# Designing a minibinder against an HxlR family regulator

The binder covers a surface made of helices, strands and a loop joining those strands. The target is an HxlR family transcriptional regulator from Flavobacterium noncentrifugens, and the binder is a helical protein of 78 residues.

Target sequence: MESGYLCNMTETKETAPISKAECSGNLRNVIDALYVLNGKWKLPIVLSLVQAPKRFNEIMKDVAGISPKILAQELKHLEQNELVVRKVFATTPVSIIYEASPYSETLKDVLRTLSEWGAGHRKKITGH

Starting binder: SRRIRVNEELIEALTRLIMDVLDEDDEELAEIYRRSLRRGFEGVETLEGARRVMRRYIEQLGDHMKDDVEAILERFAQ

Modelled complex:
């Protein structure tokens, strides 16, 4: 990993003690974010739920290609990280509704920036 | 139409399937489903009636469980 994108690790050593600490902290923060948001399904699931509260099968339709088993696992991880809220209504049949949490609002700018970067990257690689 | 034995074994088998679909082992949630299923199956005496009850659960959880639900119901059909 080159240091130029997150921090400058190519500086001469004499006068950069703060930049080394900032570099390590920036890398640690990115790793922490990736730990929570890893894989190809977590962000699409959050985006689906930002649109509206949904049932399990509705999320599965929205996130094309996800298997039911993977969806169940990802929803548990997102709930454990407080990005998704599960509401259970003890009706007949039982109704379970998933919602994007209030905390997920803190991802809004991250998602927008990722979307913008992804569109630009696709255009660069494919010409479209 | 074919008859079905509605008993606690059937309720438990259906509950276990639902919990597997959700990847859950939460005993409180399982009990919520058991109670819901017991209520839904009140007065049900036929396989078609049981299918009708379970269609409501399949609508919420997805068609991928449909064959497993049918296999369970067939085990209790007479």
């Amino acid at each position: 990993m080159e240091s130029g994108y997150l921090c400058n690790m190519t500086e001469t050593k004499e006068t950069a003690p703060i930049s080394k600490a900032e570099c390590s902290g920036n890398l640690r923060n990115v790793i922490d974010a990736l730990y929570v948001l890893n894989g190809k399904w977590k962000l699409p699931i959050v985006l689906s739920l930002v649109q509206a509260p949904k049932r399990f099968n509705e999320i599965m339709k929205d996130v094309a290609g996800i298997s039911p088993k993977i969806l169940a696992q990802e929803l548990k991880h997102l709930e454990q990280n407080e990005l998704v809220v599960r509401k259970v209504f003890a009706t007949t049949p039982v109704s379970i509704i998933y919602e994007a949490s209030p905390y997920s609002e803190t991802l809004k700018d991250v998602l927008r920036t990722l979307s913008e970067w992804g569109a630009g990257h696709r255009k660069k690689i494919t010409g479209h | 139409s074919r008859r079905i034995r509605v008993n606690e074994e059937l309720i438990e088998a259906l509950t276990r399937l639902i919990m597997d679909v959700l990847d859950e082992d939460d005993e409180e949630l399982a009990e919520i489903y058991r109670r819901s299923l017991r209520r839904g199956f009140e007065g049900v005496e036929t396989l078609e009636g049981a299918r009708r009850v379970m269609r409501r659960y399949i609508e919420q959880l997805g068609d991928h469980m449909k064959d497993d639900v049918e296999a369970i119901l067939e085990r209790f059909a007479q």

All structures here are computed, and the outcomes come from assessing their interfaces rather than from measurement. Each trial makes substitutions in the current lead, the best binder so far, and is compared with it.

## Trial 1

Q: L61, in binder helix 3, grazes target F56, N57 and M60. What does L61N do?

A: It is predicted to weaken binding greatly. No reliable pose emerges, perhaps because leucine supplies hydrophobic packing that polar asparagine cannot.

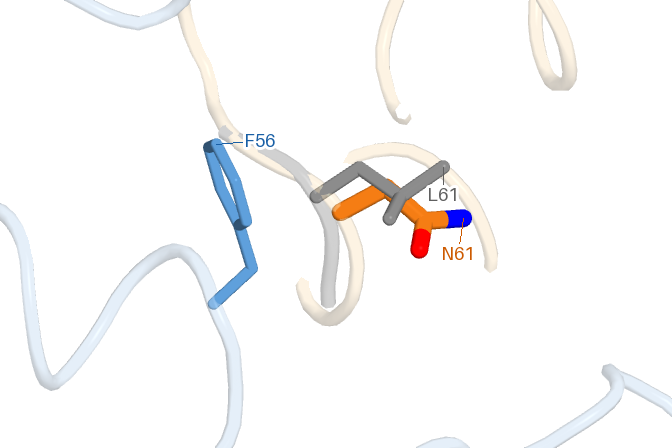
L61N near target F56, with the old side chain gray, the new one orange and target residues blue. Each close-up shows one of several predicted models, with close polar atoms joined by dashes; the text goes by what most predictions agree on, which may be fewer bonds.

## Trial 2

Q: Q60, in helix 3, rests against target R55 and hydrogen-bonds to the backbones of N57 and V94. How does Q60V fare?

A: Predicted binding is much weaker. Valine keeps only the contact with target R55. Short and branched, it probably lacks glutamine's reach and suits the helix less well.

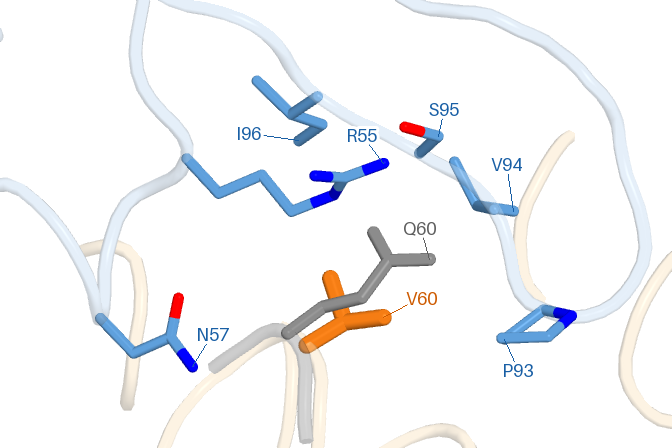
Q60V with target R55, N57 and P93 to I96.

## Trial 3

Q: D26, in a binder loop, lightly touches target R86. What follows from D26Q?

A: Predicted binding is essentially unchanged, and the substitution is not kept. Glutamine also brushes R86, while binder L22 leaves target F56. The charge seems dispensable in this pose.

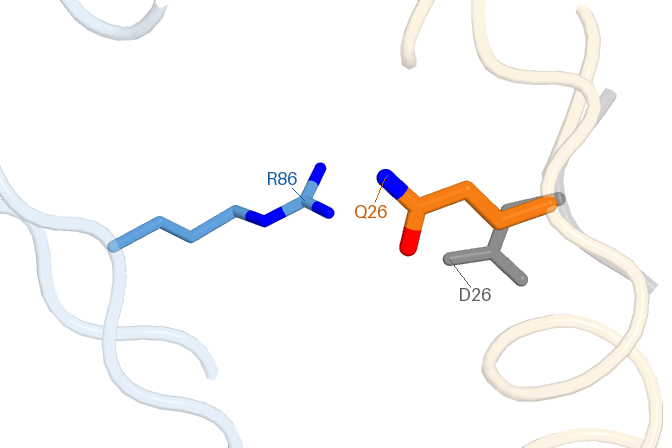
D26Q beside target R86.

## Trial 4

Q: I32, in helix 2, lies against target A90 and V94. What about I32W?

A: This is predicted to weaken binding sharply. The binder cannot be placed with confidence, suggesting that tryptophan is too bulky beside the target loop.

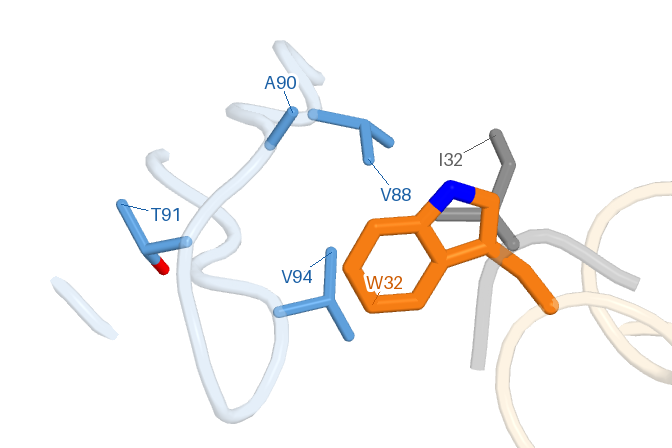
I32W with target V88, A90, T91 and V94.

## Trial 5

Q: Binder loop residue E24 forms a salt bridge with target R86, while binder Q60 contacts target R55, N57 and V94. What does E24L/Q60V do?

A: The pair is predicted to weaken binding. Leucine meets R86 without a salt bridge, and valine only skims the target. Binder L29 gains target I96, but binder S36 loses its hydrogen bond to target V94. The setback is smaller than with Q60V alone, so leucine may partly compensate.

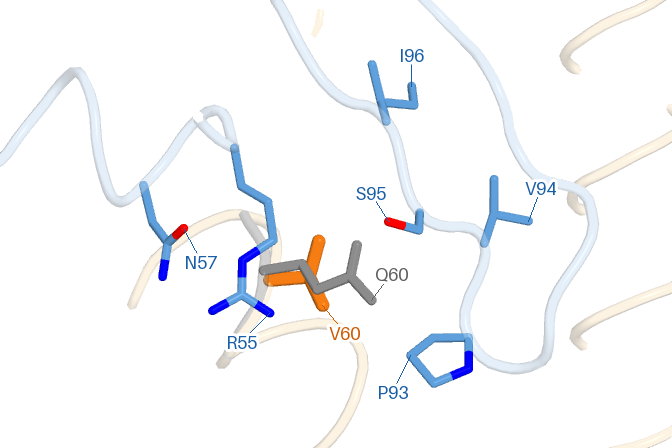
Q60V with target R55, N57 and P93 to I96.

## Trial 6

Q: R56, in helix 3, hydrogen-bonds to the target's T92 backbone and leans on P93. How does R56Y compare?

A: Binding is predicted to weaken. Tyrosine retains the P93 contact without the hydrogen bond, and its rigid ring may sit awkwardly against this loop.

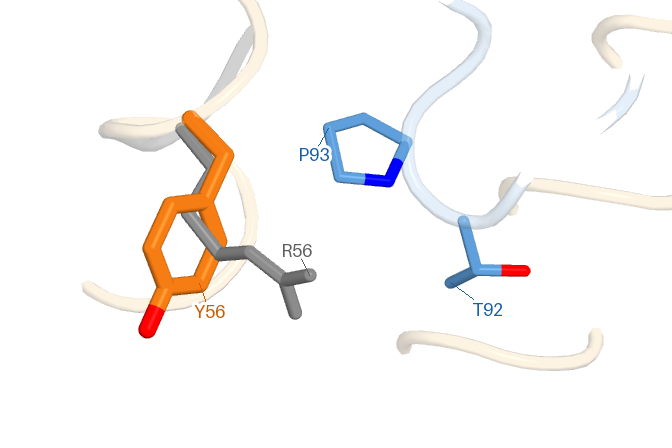
R56Y beside target T92 and P93.

## Trial 7

Q: Y33, in helix 2, covers target V94 and I96, and the backbone of E59, in helix 3, hydrogen-bonds to target N57. What comes of Y33T/E59D?

A: It is predicted to strengthen binding and becomes the current lead. Threonine hardly reaches V94, and aspartate keeps the backbone bond. Binder R39 and Q60 gain hydrogen bonds to the backbones of target T91 and I96, respectively, though binder I32 and H64 lose some packing. A smaller residue at 33 may let its neighbors settle, but this trial cannot separate the substitutions.

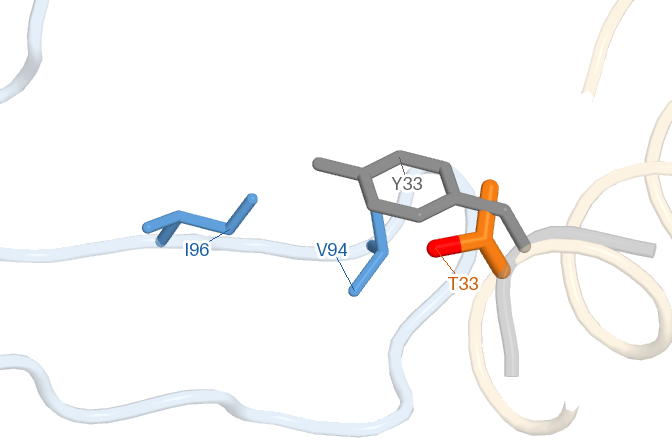
Y33T beside target V94 and I96.

## Trial 8

Q: Binder E24 lies along target R86, forming a salt bridge. What happens with the charge reversal E24R?

A: Predicted binding strengthens, and E24R joins the current lead. The pose shifts: arginine and binder L22 meet target V88, and the backbones of binder V21 and L22 hydrogen-bond to R86. These gains plausibly outweigh the lost salt bridges to R86 and the lost bond between binder D23 and target K76.

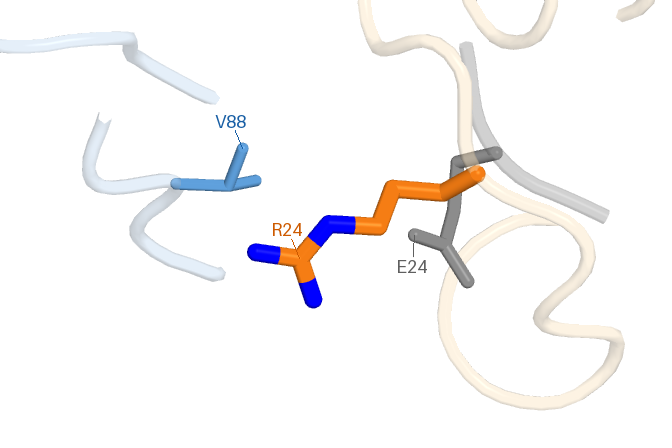
E24R near target V88, with the old binder overlaid on the new pose.

## Trial 9

Q: R39, in helix 2, now grazes target T92, and binder Q60 rests on target S95. What does R39E/Q60D bring?

A: Together they are predicted to weaken binding greatly. Glutamate finds no lasting contact, while aspartate keeps S95 and adds a salt bridge to target R55. The contacts do not explain the loss.

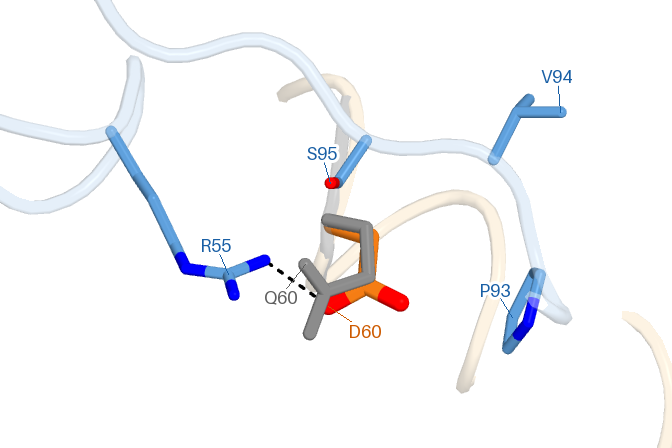
Q60D with target R55, P93, V94 and S95.

## Trial 10

Q: V53, in helix 3, has no stable target contact, while H64, in helix 4, sits against target F56, P68 and A72. How does V53I/H64Y fare?

A: Much weaker binding is predicted. Isoleucine stays off the target, and tyrosine meets target M60 and P68. The binder shifts, losing its V21 bond to target R86 and its L22 packing against target V88 and V94. Added bulk at either position could be responsible.

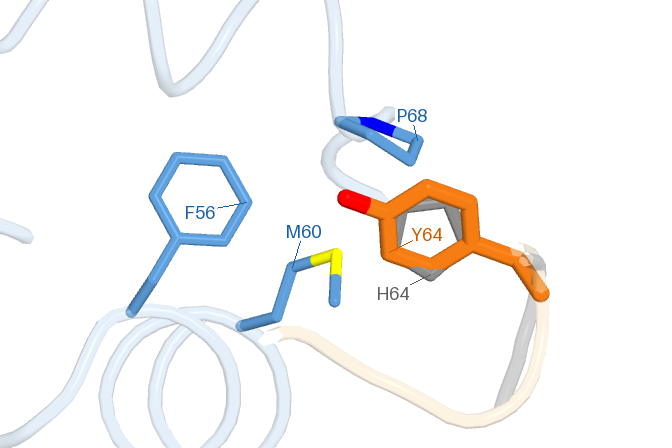
H64Y with target F56, M60 and P68, the old binder overlaid on the new pose.

## Trial 11

Q: Binder loop residue D23 brushes target R86, and the backbone of binder D59 hydrogen-bonds to target R55. What about D23E/D59G?

A: This pair is predicted to weaken binding. Glutamate reaches target A72 and Q73, glycine merely grazes target N57, and the shifted binder loses its backbone bonds to R86. Glycine may loosen helix 3, or glutamate may draw the loop away.

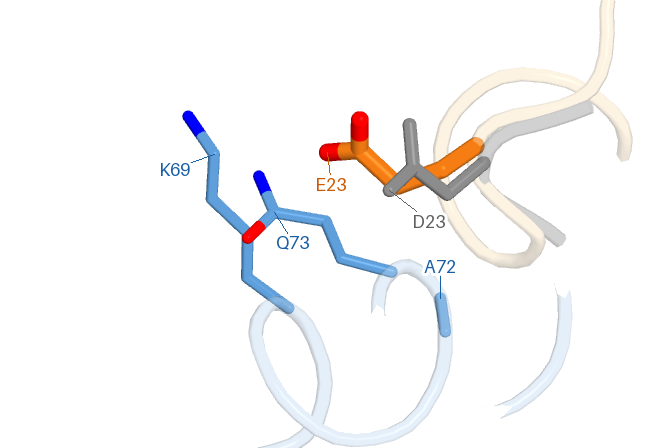
D23E with target K69, A72 and Q73, the old binder overlaid on the new pose.

## Trial 12

Q: Binder H64 contacts target F56, P68 and A72. What does H64Y do alone?

A: Predicted binding weakens, though less than with V53I alongside. Tyrosine touches the same residues, so the contacts offer no explanation; the smaller histidine may simply fit better.

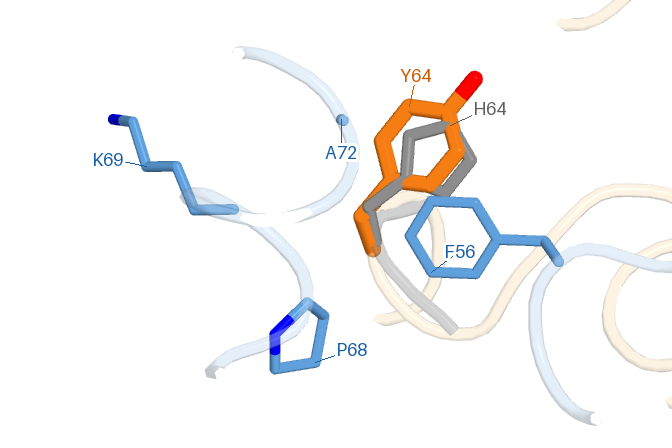
H64Y with target F56, P68, K69 and A72.

## Trial 13

Q: Binder R39 skims target T92, while binder R56 bonds to that residue's backbone and leans on target P93. What follows from R39D/R56A?

A: Predicted binding stays about level, and the current lead stands. Aspartate has no persistent contact, and alanine scarcely reaches P93. Unless the substitutions offset each other, both arginines seem dispensable, hinting that R56Y suffers more from its ring than from the missing bond.

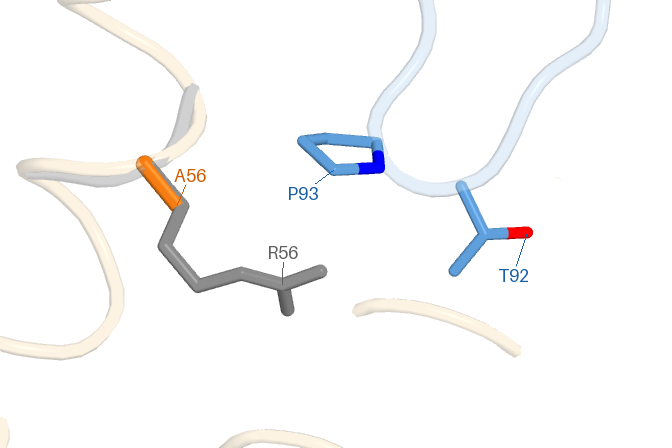
R56A beside target T92 and P93.

## Trial 14

Q: Binder Q60 rests on target S95. How does Q60Y compare?

A: It is predicted to weaken binding, although tyrosine keeps S95, reaches target P93 and forms a backbone hydrogen bond with target I96. The contacts do not account for this, but the valine, aspartate and tyrosine variants suggest a preference for glutamine's flexible, neutral side chain.

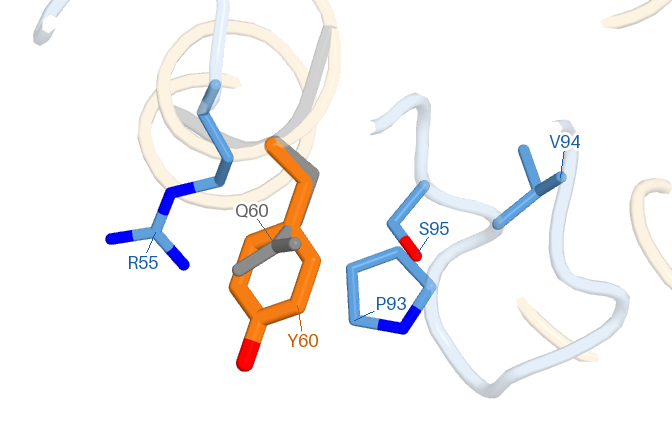
Q60Y with target R55, P93, V94 and S95.

## Trial 15

Q: L22, in helix 1, nestles against target V88, V94 and I96, its backbone bonded to target R86. What does L22E do?

A: Binding is predicted to weaken severely. Glutamate keeps I96, forms a salt bridge with R86 and hydrogen-bonds to target Y98, but the pose shifts and binder V21 loses its R86 bond. A charge probably cannot replace leucine on this hydrophobic patch.

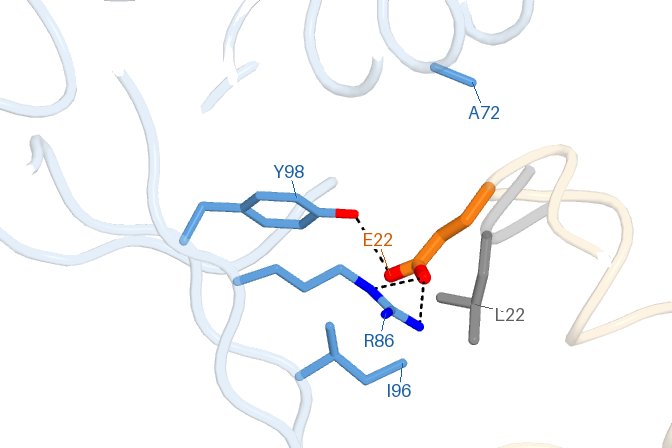
L22E with target A72, R86, I96 and Y98, the old binder overlaid on the new pose.

## Trial 16

Q: Binder T33 only just touches target V94. What happens with the reversal T33Y?

A: It is predicted to weaken binding. Tyrosine regains target V94 and I96, but the binder moves, losing its backbone bonds to target R86. This isolates a benefit of threonine in the current lead, possibly because tyrosine competes with binder L22 for the same patch.

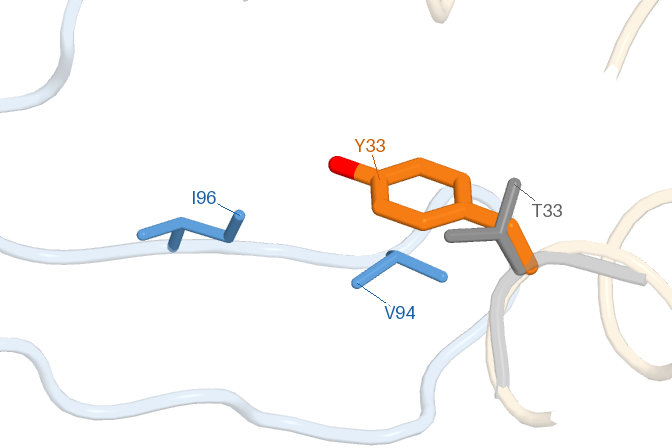
T33Y with target V94 and I96, the old binder overlaid on the new pose.

## What this target wants

The best design, from trial 8, carries E24R/Y33T/E59D. Its interface is confidently modelled, and it is predicted to bind more strongly than the start.

Final binder: SRRIRVNEELIEALTRLIMDVLDRDDEELAEITRRSLRRGFEGVETLEGARRVMRRYIDQLGDHMKDDVEAILERFAQ

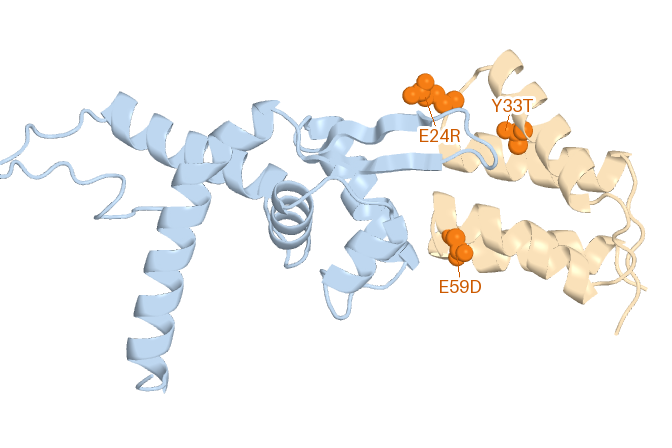
The final complex, with the target pale blue, the binder pale orange and the E24R/Y33T/E59D side chains as orange spheres.

The predictions favor leucines at binder positions 22 and 61, together covering the target's hydrophobic V88, V94 and I96, with the backbone of binder V21 and L22 bonded to target R86. Arginine at 24 and a small threonine at 33 appear to support that pose. Glutamine is preferred at 60, beside target S95, and histidine at 64, against target F56, P68 and A72. Binder Y57 and D63 also contact the target, but are untested.

The predictions disfavor polar or charged replacements for those leucines, and large aromatic substitutions at 32, 33, 56, 60 and 64. Extra contacts alone are a poor guide: designs that gain a salt bridge can lose predicted affinity, while one that trades salt bridges for backbone bonds and packing gains it.